An exposed face of β-strands poses a mixed chemical problem: hydrophobic side chains sit beside hydroxyls, charges and backbone groups, and a binder has to cover the former while satisfying the latter. The site here, on a putative reeler protein from Ixodes, consisted of such strands and their neighbouring loops.

The target sequence, possibly one domain of the protein: MVPRAATLSAMLLLWVGLCNGHATGADDEACKDLYPSHGYEAKSAAEGYAEGYRLVQDKMDYKPNDIITVTLYTVGPPFKAFLIKAFDEDEKDVGQFVQLGAHSRLMPNCSAVTHTHPEEKTNILAHWRAPKDRRGKVHFKATVLKDFYTFYHAMPSTLPEEA

The starting 78-residue minibinder: SEEEEELSPYEAAEYMLDLFQKYMKKDGGSEKLKRKFIKLVKDWYKAVVANADEDEKELTKANAKSSFKLMLLIAKNQ

Predicted structure:
Amino acid sequence: MVPRAATLSAMLLLWVGLCNGHATGADDEACKDLYPSHGYEAKSAAEGYAEGYRLVQDKMDYKPNDIITVTLYTVGPPFKAFLIKAFDEDEKDVGQFVQLGAHSRLMPNCSAVTHTHPEEKTNILAHWRAPKDRRGKVHFKATVLKDFYTFYHAMPSTLPEEA
Amino acid sequence: SEEEEELSPYEAAEYMLDLFQKYMKKDGGSEKLKRKFIKLVKDWYKAVVANADEDEKELTKANAKSSFKLMLLIAKNQ
């Protein structure tokens, strides 16, 4: 059931729309410092928690190939965009995110996951996989965009007992 | 033609959480709603594990278990 009347023009317009700005997620430059490429009001991690945003990981210690789930959720207003990045004990990239929910895409060039569309969200479930040949401790940081102009920078994760 | 797209287990989990949070705000934090949601999350976990392909069973179980734990945490904190 493939329509033969599909036009290159319609496909190109769809492609251009998908490439506009950050509608489909943060670019690779955001991976370095967790800053979005736009936004006028950088708020602190503490302000993000005060706003009601929460970043929780299910455990900190990993063995080779372990799966650790991370959730970004809100008890306050929704958020439109996010970037979640994994860090080892030396603050370096570690592991890789695996298949996720509806609102997320992988950033394979760093150990990070971002939004697919800038629609309002209330929760994200993401799965991180540990390297196959290491053990250690992992933590996560999230930058959260409440809207185009307002973001909360580098909110550190907590454990379930601290949440 | 229109085909109903099947939700992945994790898309379904996010929708369940979204509806739960919406109705908890509307009901002012009902304990009855919270208990019903916890039961739903347990049923979700069982279904995900039961329907996993044999060659992906271990990864599916690990992902579902981790997600289950955090879904209960979110419910507790609502």

The binder faced the site with helices 1 and 3. All structures and binding outcomes came from computational predictions of each variant's interface, not from measurements. Each design was made from, and compared with, the best one so far, called the parent sequence.

The first design, p.Glu14Leu + p.Ser67Leu, ranked lower. On helix 1, binder Glu14 had hydrogen-bonded to the backbone of target Leu125, and on helix 3, Ser67 had bonded to target His127. Leucine side chains can do neither, but the variant could not be placed reliably, and the two effects were not separated.

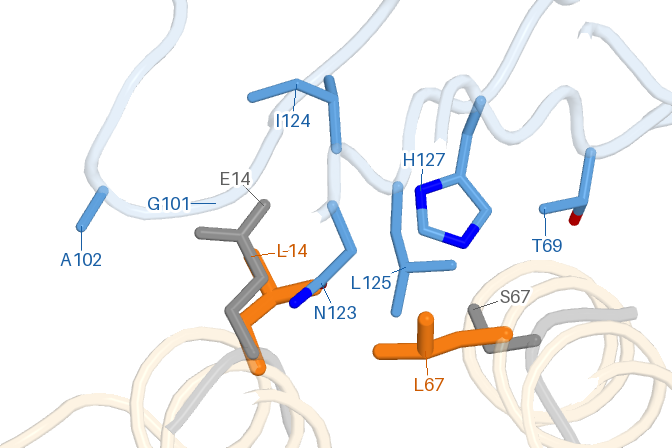
The p.Glu14Leu + p.Ser67Leu variant laid onto the parent pose, with old side chains gray, new ones orange, and target residues, including Asn123, Leu125 and His127, blue. Dashes in these pictures mark polar contacts in a single prediction; a bond that most other predictions lack is treated as absent in the text.

With p.Ser66Lys + p.Leu70Ala, the modelled interaction got weaker. In helix 3, Ser66 had hydrogen-bonded to target Asp58 and Thr69, while Leu70 lay across those residues and target Val70 and Thr71. No dependable pose emerged; crowding by lysine or a gap left by alanine could each have contributed.

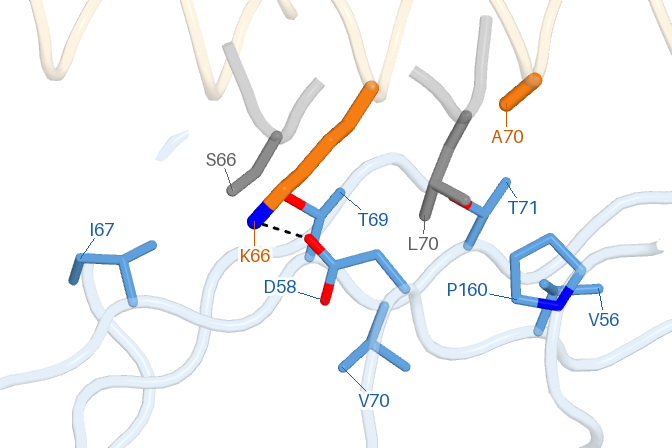
The p.Ser66Lys + p.Leu70Ala changes beside target Asp58, Thr69, Val70 and Thr71.

On helix 1, p.Tyr10Phe was predicted to be deleterious. The tyrosine had rested against target His127, and removing only its hydroxyl left the binder's placement uncertain. The contacts did not explain this.

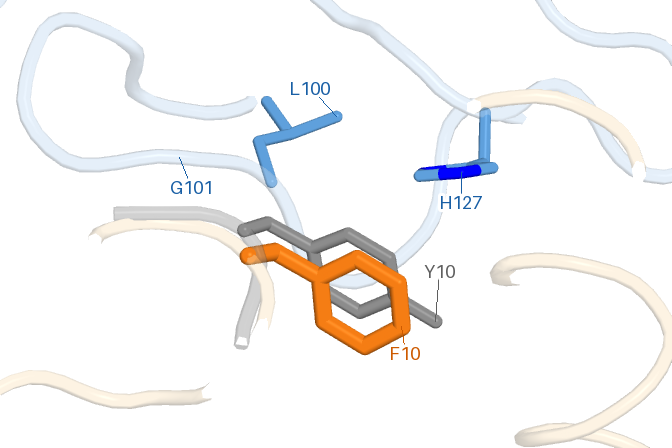
An overlay of p.Tyr10Phe on the parent pose, near target Leu100, Gly101 and His127.

At the same position, p.Tyr10Leu was predicted to be neutral and was not kept. Leucine traded target His127 for Leu100, Gly101, Leu125 and Ala126. Binder Gln21 gained a hydrogen bond to target Asn123, while binder Met71 lost touch with target Leu125, so gains and losses may have cancelled. Neither the ring nor its hydroxyl appeared indispensable.

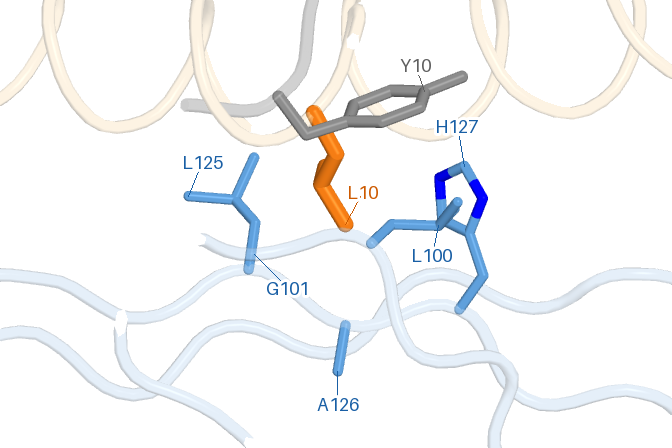
The p.Tyr10Leu change among target Leu100, Gly101, Leu125, Ala126 and His127.

Taken alone, p.Ser66Lys was predicted to weaken binding. Lysine might in principle pair with target Asp58, but no convincing complex formed. Its long chain probably could not reproduce serine's close hydrogen bonds to target Asp58 and Thr69.

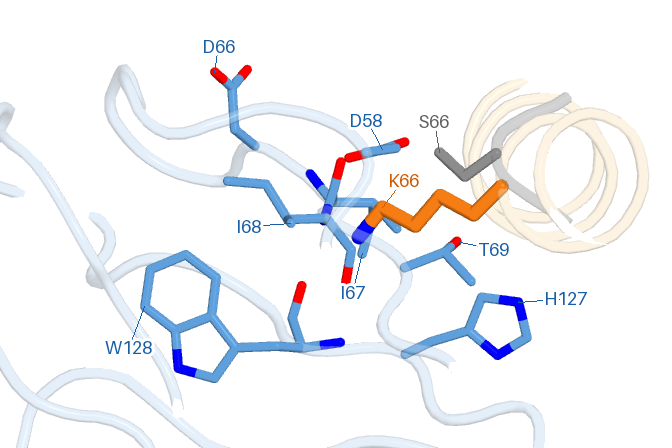
The p.Ser66Lys variant on the parent pose, with target Asp58, Ile67 and Thr69.

The combination p.Glu14His + p.Gln21Thr ranked lower. Gln21, on helix 1, had hydrogen-bonded to target Thr122 and the backbone of target Thr74. Threonine may have been too short for that bridge, or histidine a poor substitute for Glu14's backbone bond, but the pose was too uncertain to tell.

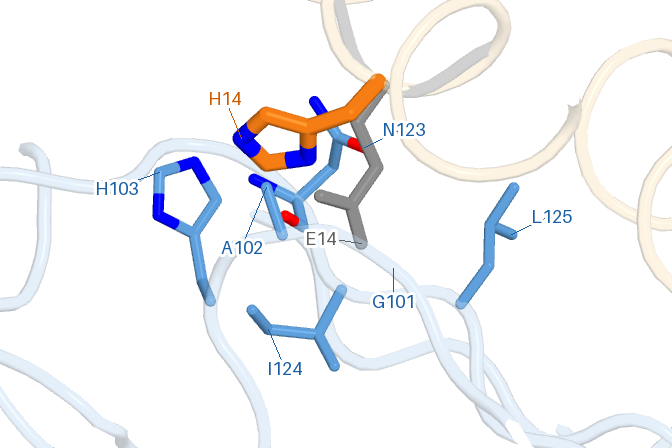
The p.Glu14His change superimposed on the parent pose, near target Asn123, Ile124 and Leu125.

The single change p.Ser67Ile was predicted to be damaging. It replaced the hydroxyl that had bonded to target His127 with a bulkier hydrocarbon, as leucine had earlier. The geometry was unresolved, but lost bonding and crowding were both plausible causes.

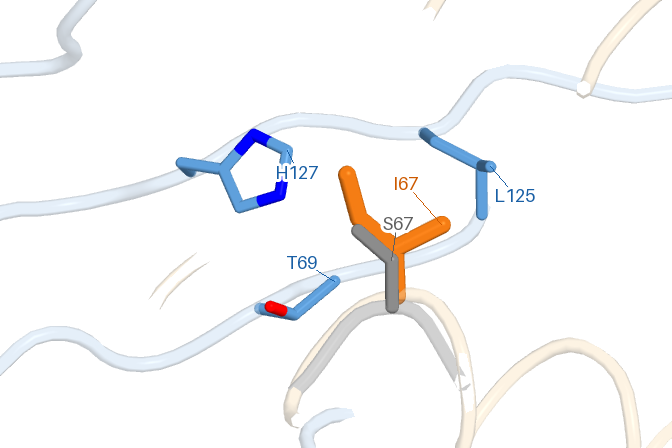
An overlay of p.Ser67Ile on the parent pose, beside target Thr69, Leu125 and His127.

After p.Asp18Gln, the modelled interaction got weaker. This helix 1 aspartate had hydrogen-bonded to target Thr122. A longer, uncharged amide may have suited that partner less well, although no trustworthy pose was available to show it.

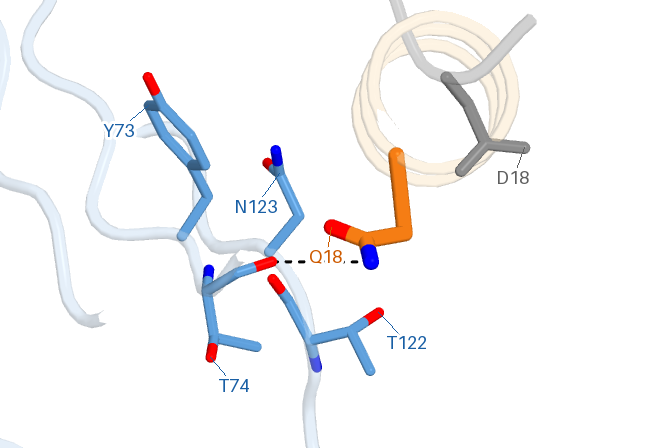
The p.Asp18Gln change with target Tyr73, Thr74, Thr122 and Asn123.

The design carrying p.Ser66Thr ranked lower. Threonine retained a hydroxyl for target Asp58 and Thr69, yet the binder found no clear placement. Perhaps even an extra methyl crowded this spot or turned the hydroxyl away.

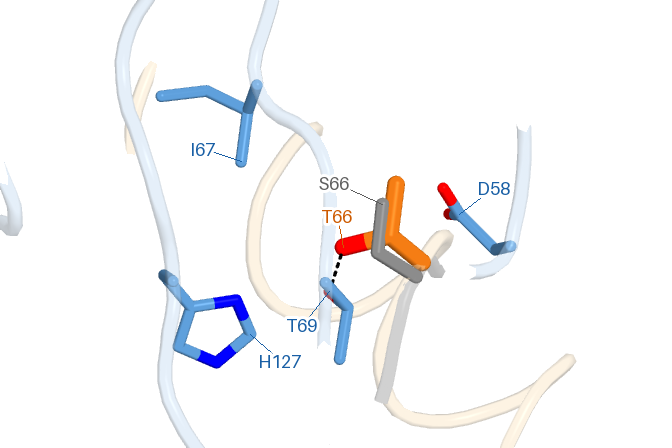
The p.Ser66Thr change near target Asp58, Ile67, Thr69 and His127.

Near the end of helix 3, p.Leu73Val + p.Asn77Ser was predicted to be beneficial, and this design became the parent sequence. Binder Leu73 had contacted target Val56, Pro160 and Ala163, whereas valine only grazed target Tyr73, Pro160 and Ala163. Binder Ser77 leaned against target Tyr73, where asparagine had hydrogen-bonded. Binder Gln21 also gained a hydrogen bond to target Asn123, and binder Leu70 reached target Gln57. The smaller pair may have let the binder settle better, though neither change could be credited alone.

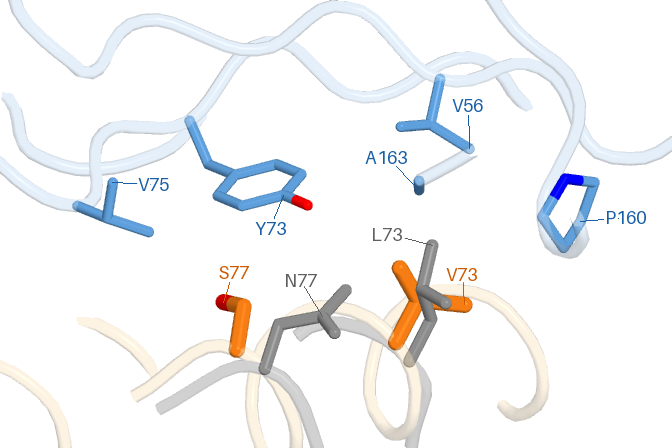
The p.Leu73Val + p.Asn77Ser changes with target Val56, Tyr73, Pro160 and Ala163.

Adding p.Leu59Glu was predicted to strengthen binding, and it was carried forward. This helix 3 position exchanged hydrophobic contact with target Ile67 for a salt bridge to target Arg129. The charge pairing presumably outweighed both that loss and binder Ser77's loss of contact with target Tyr73.

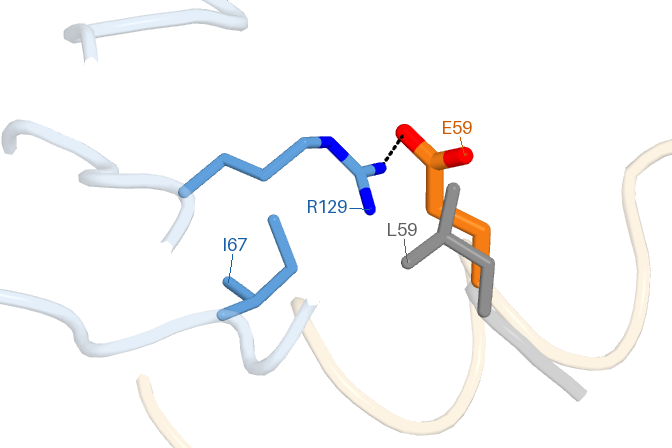
The p.Leu59Glu change beside target Ile67 and Arg129.

With p.Asn63Tyr + p.Leu70Trp, the design ranked far lower. In helix 3, Asn63 had lain against target Ile67 and His127, and Leu70 against target Val56 to Asp58 and Thr69 to Thr71. No credible pose remained. Tryptophan may have overfilled leucine's space, but the tyrosine could also have been responsible.

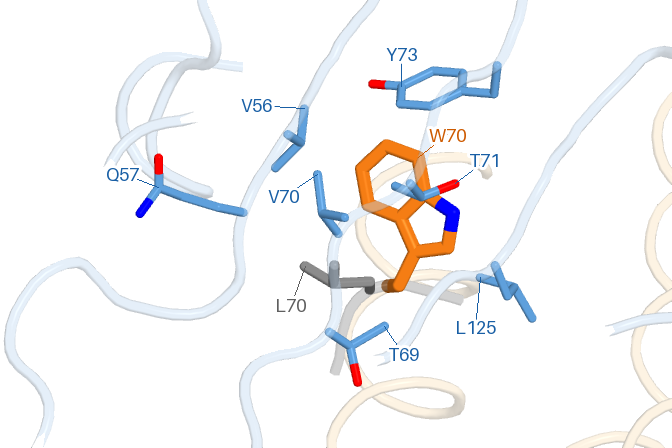
The p.Leu70Trp change laid onto the parent pose, among target Val56, Gln57, Thr69 and Thr71.

The change p.Ser66Ile was predicted to be severely damaging. Serine had been hydrogen-bonding to target Asp58 and to both the side chain and backbone of target Thr69. Isoleucine, like lysine and threonine, left the complex ill-defined, suggesting a tight polar site suited to serine.

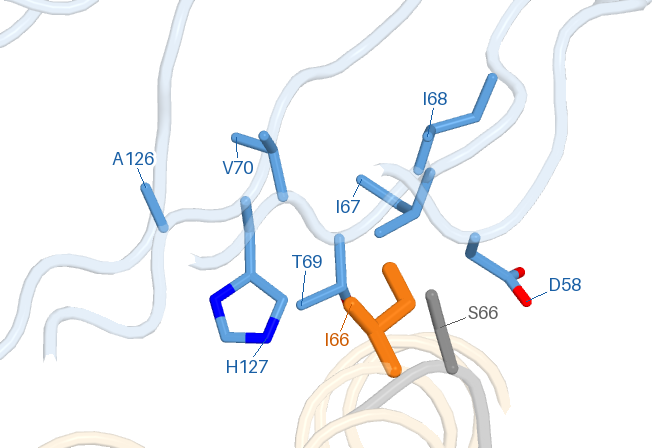
The p.Ser66Ile variant on the parent pose, near target Asp58, Ile67 and Thr69.

With p.Asn63Ile, the modelled interaction got stronger, and the change joined the parent sequence. Isoleucine kept the same target neighbours, Ile67 and His127, probably offering their aliphatic and ring surfaces a better match than an amide had. Elsewhere, binder Ser8 gained a hydrogen bond to the backbone of target Leu100.

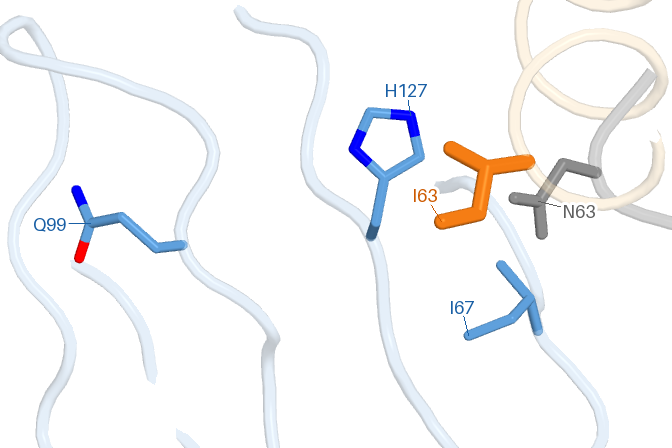
The p.Asn63Ile change with target Ile67, Gln99 and His127.

The pair p.Ser67Thr + p.Ile74Val was predicted to be advantageous and was retained. Binder Thr67 preserved the hydrogen bond to target His127 and added contact with target Leu125, which binder Met71 ceased to touch. Binder Val74 stayed against target Tyr73 but gave up target Thr71, while binder Val73 reached target Val56. Adding a methyl while keeping the hydroxyl may have helped, but neither change was tried separately.

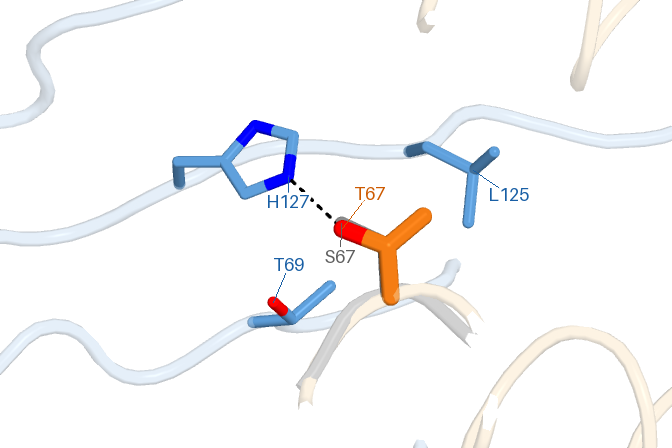
The p.Ser67Thr change beside target Thr69, Leu125 and His127.

Back on helix 1, p.Glu11Val was predicted to be tolerated, ranking about level with the parent sequence, which stayed unchanged. Glutamate had touched target loop residues Gly101 and Ala102, and valine kept only Gly101. The charge apparently contributed little there.

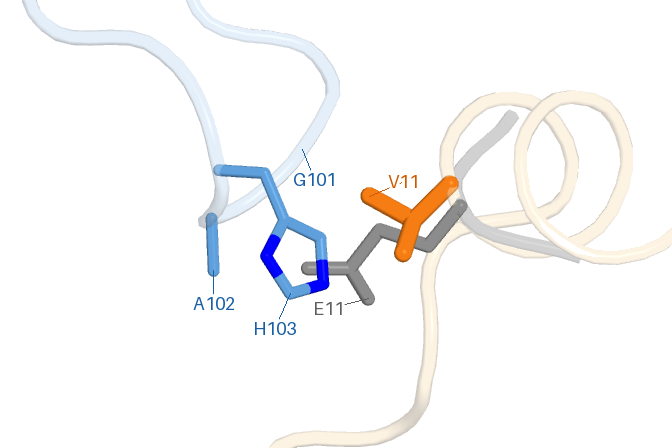
The p.Glu11Val change near target Gly101, Ala102 and His103.

The best design overall carried p.Leu59Glu + p.Asn63Ile + p.Ser67Thr + p.Leu73Val + p.Ile74Val + p.Asn77Ser. It ranked far higher than the start, and its interface was predicted with confidence.

Its sequence: SEEEEELSPYEAAEYMLDLFQKYMKKDGGSEKLKRKFIKLVKDWYKAVVANADEDEKEETKAIAKSTFKLMLVVAKSQ

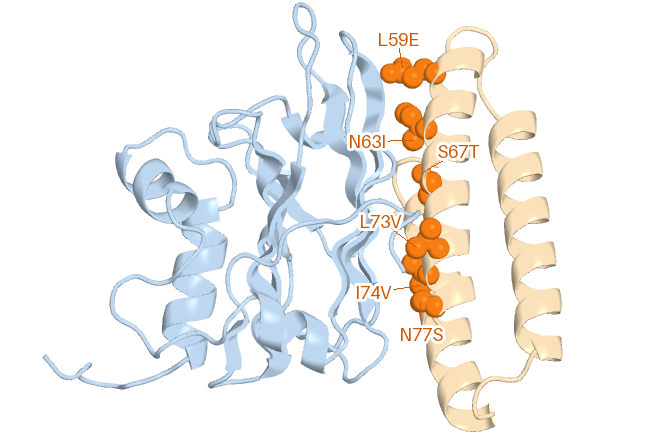
The whole final complex, with the target pale blue, the binder pale orange, and side chains differing from the start as orange spheres.

Along binder helix 3, the predictions favoured glutamate at 59 for target Arg129, isoleucine at 63 against target Ile67 and His127, and serine at 66 for target Asp58 and Thr69. They also favoured a small hydroxyl-bearing residue at 67 for target His127. Leucine at binder position 70 and smaller residues at 73, 74 and 77 were supported only by paired changes.

On helix 1, the favoured designs kept the polar Glu14, Asp18 and Gln21, bonding to the target's Thr122 to Leu125 stretch, although only Asp18 was changed alone. Binder position 11 tolerated valine, and position 10 accepted leucine but not phenylalanine. The things to avoid, by these predictions, were enlarging binder Ser66, putting a bulky hydrocarbon at 67 and disturbing helix 1's hydrogen bonds.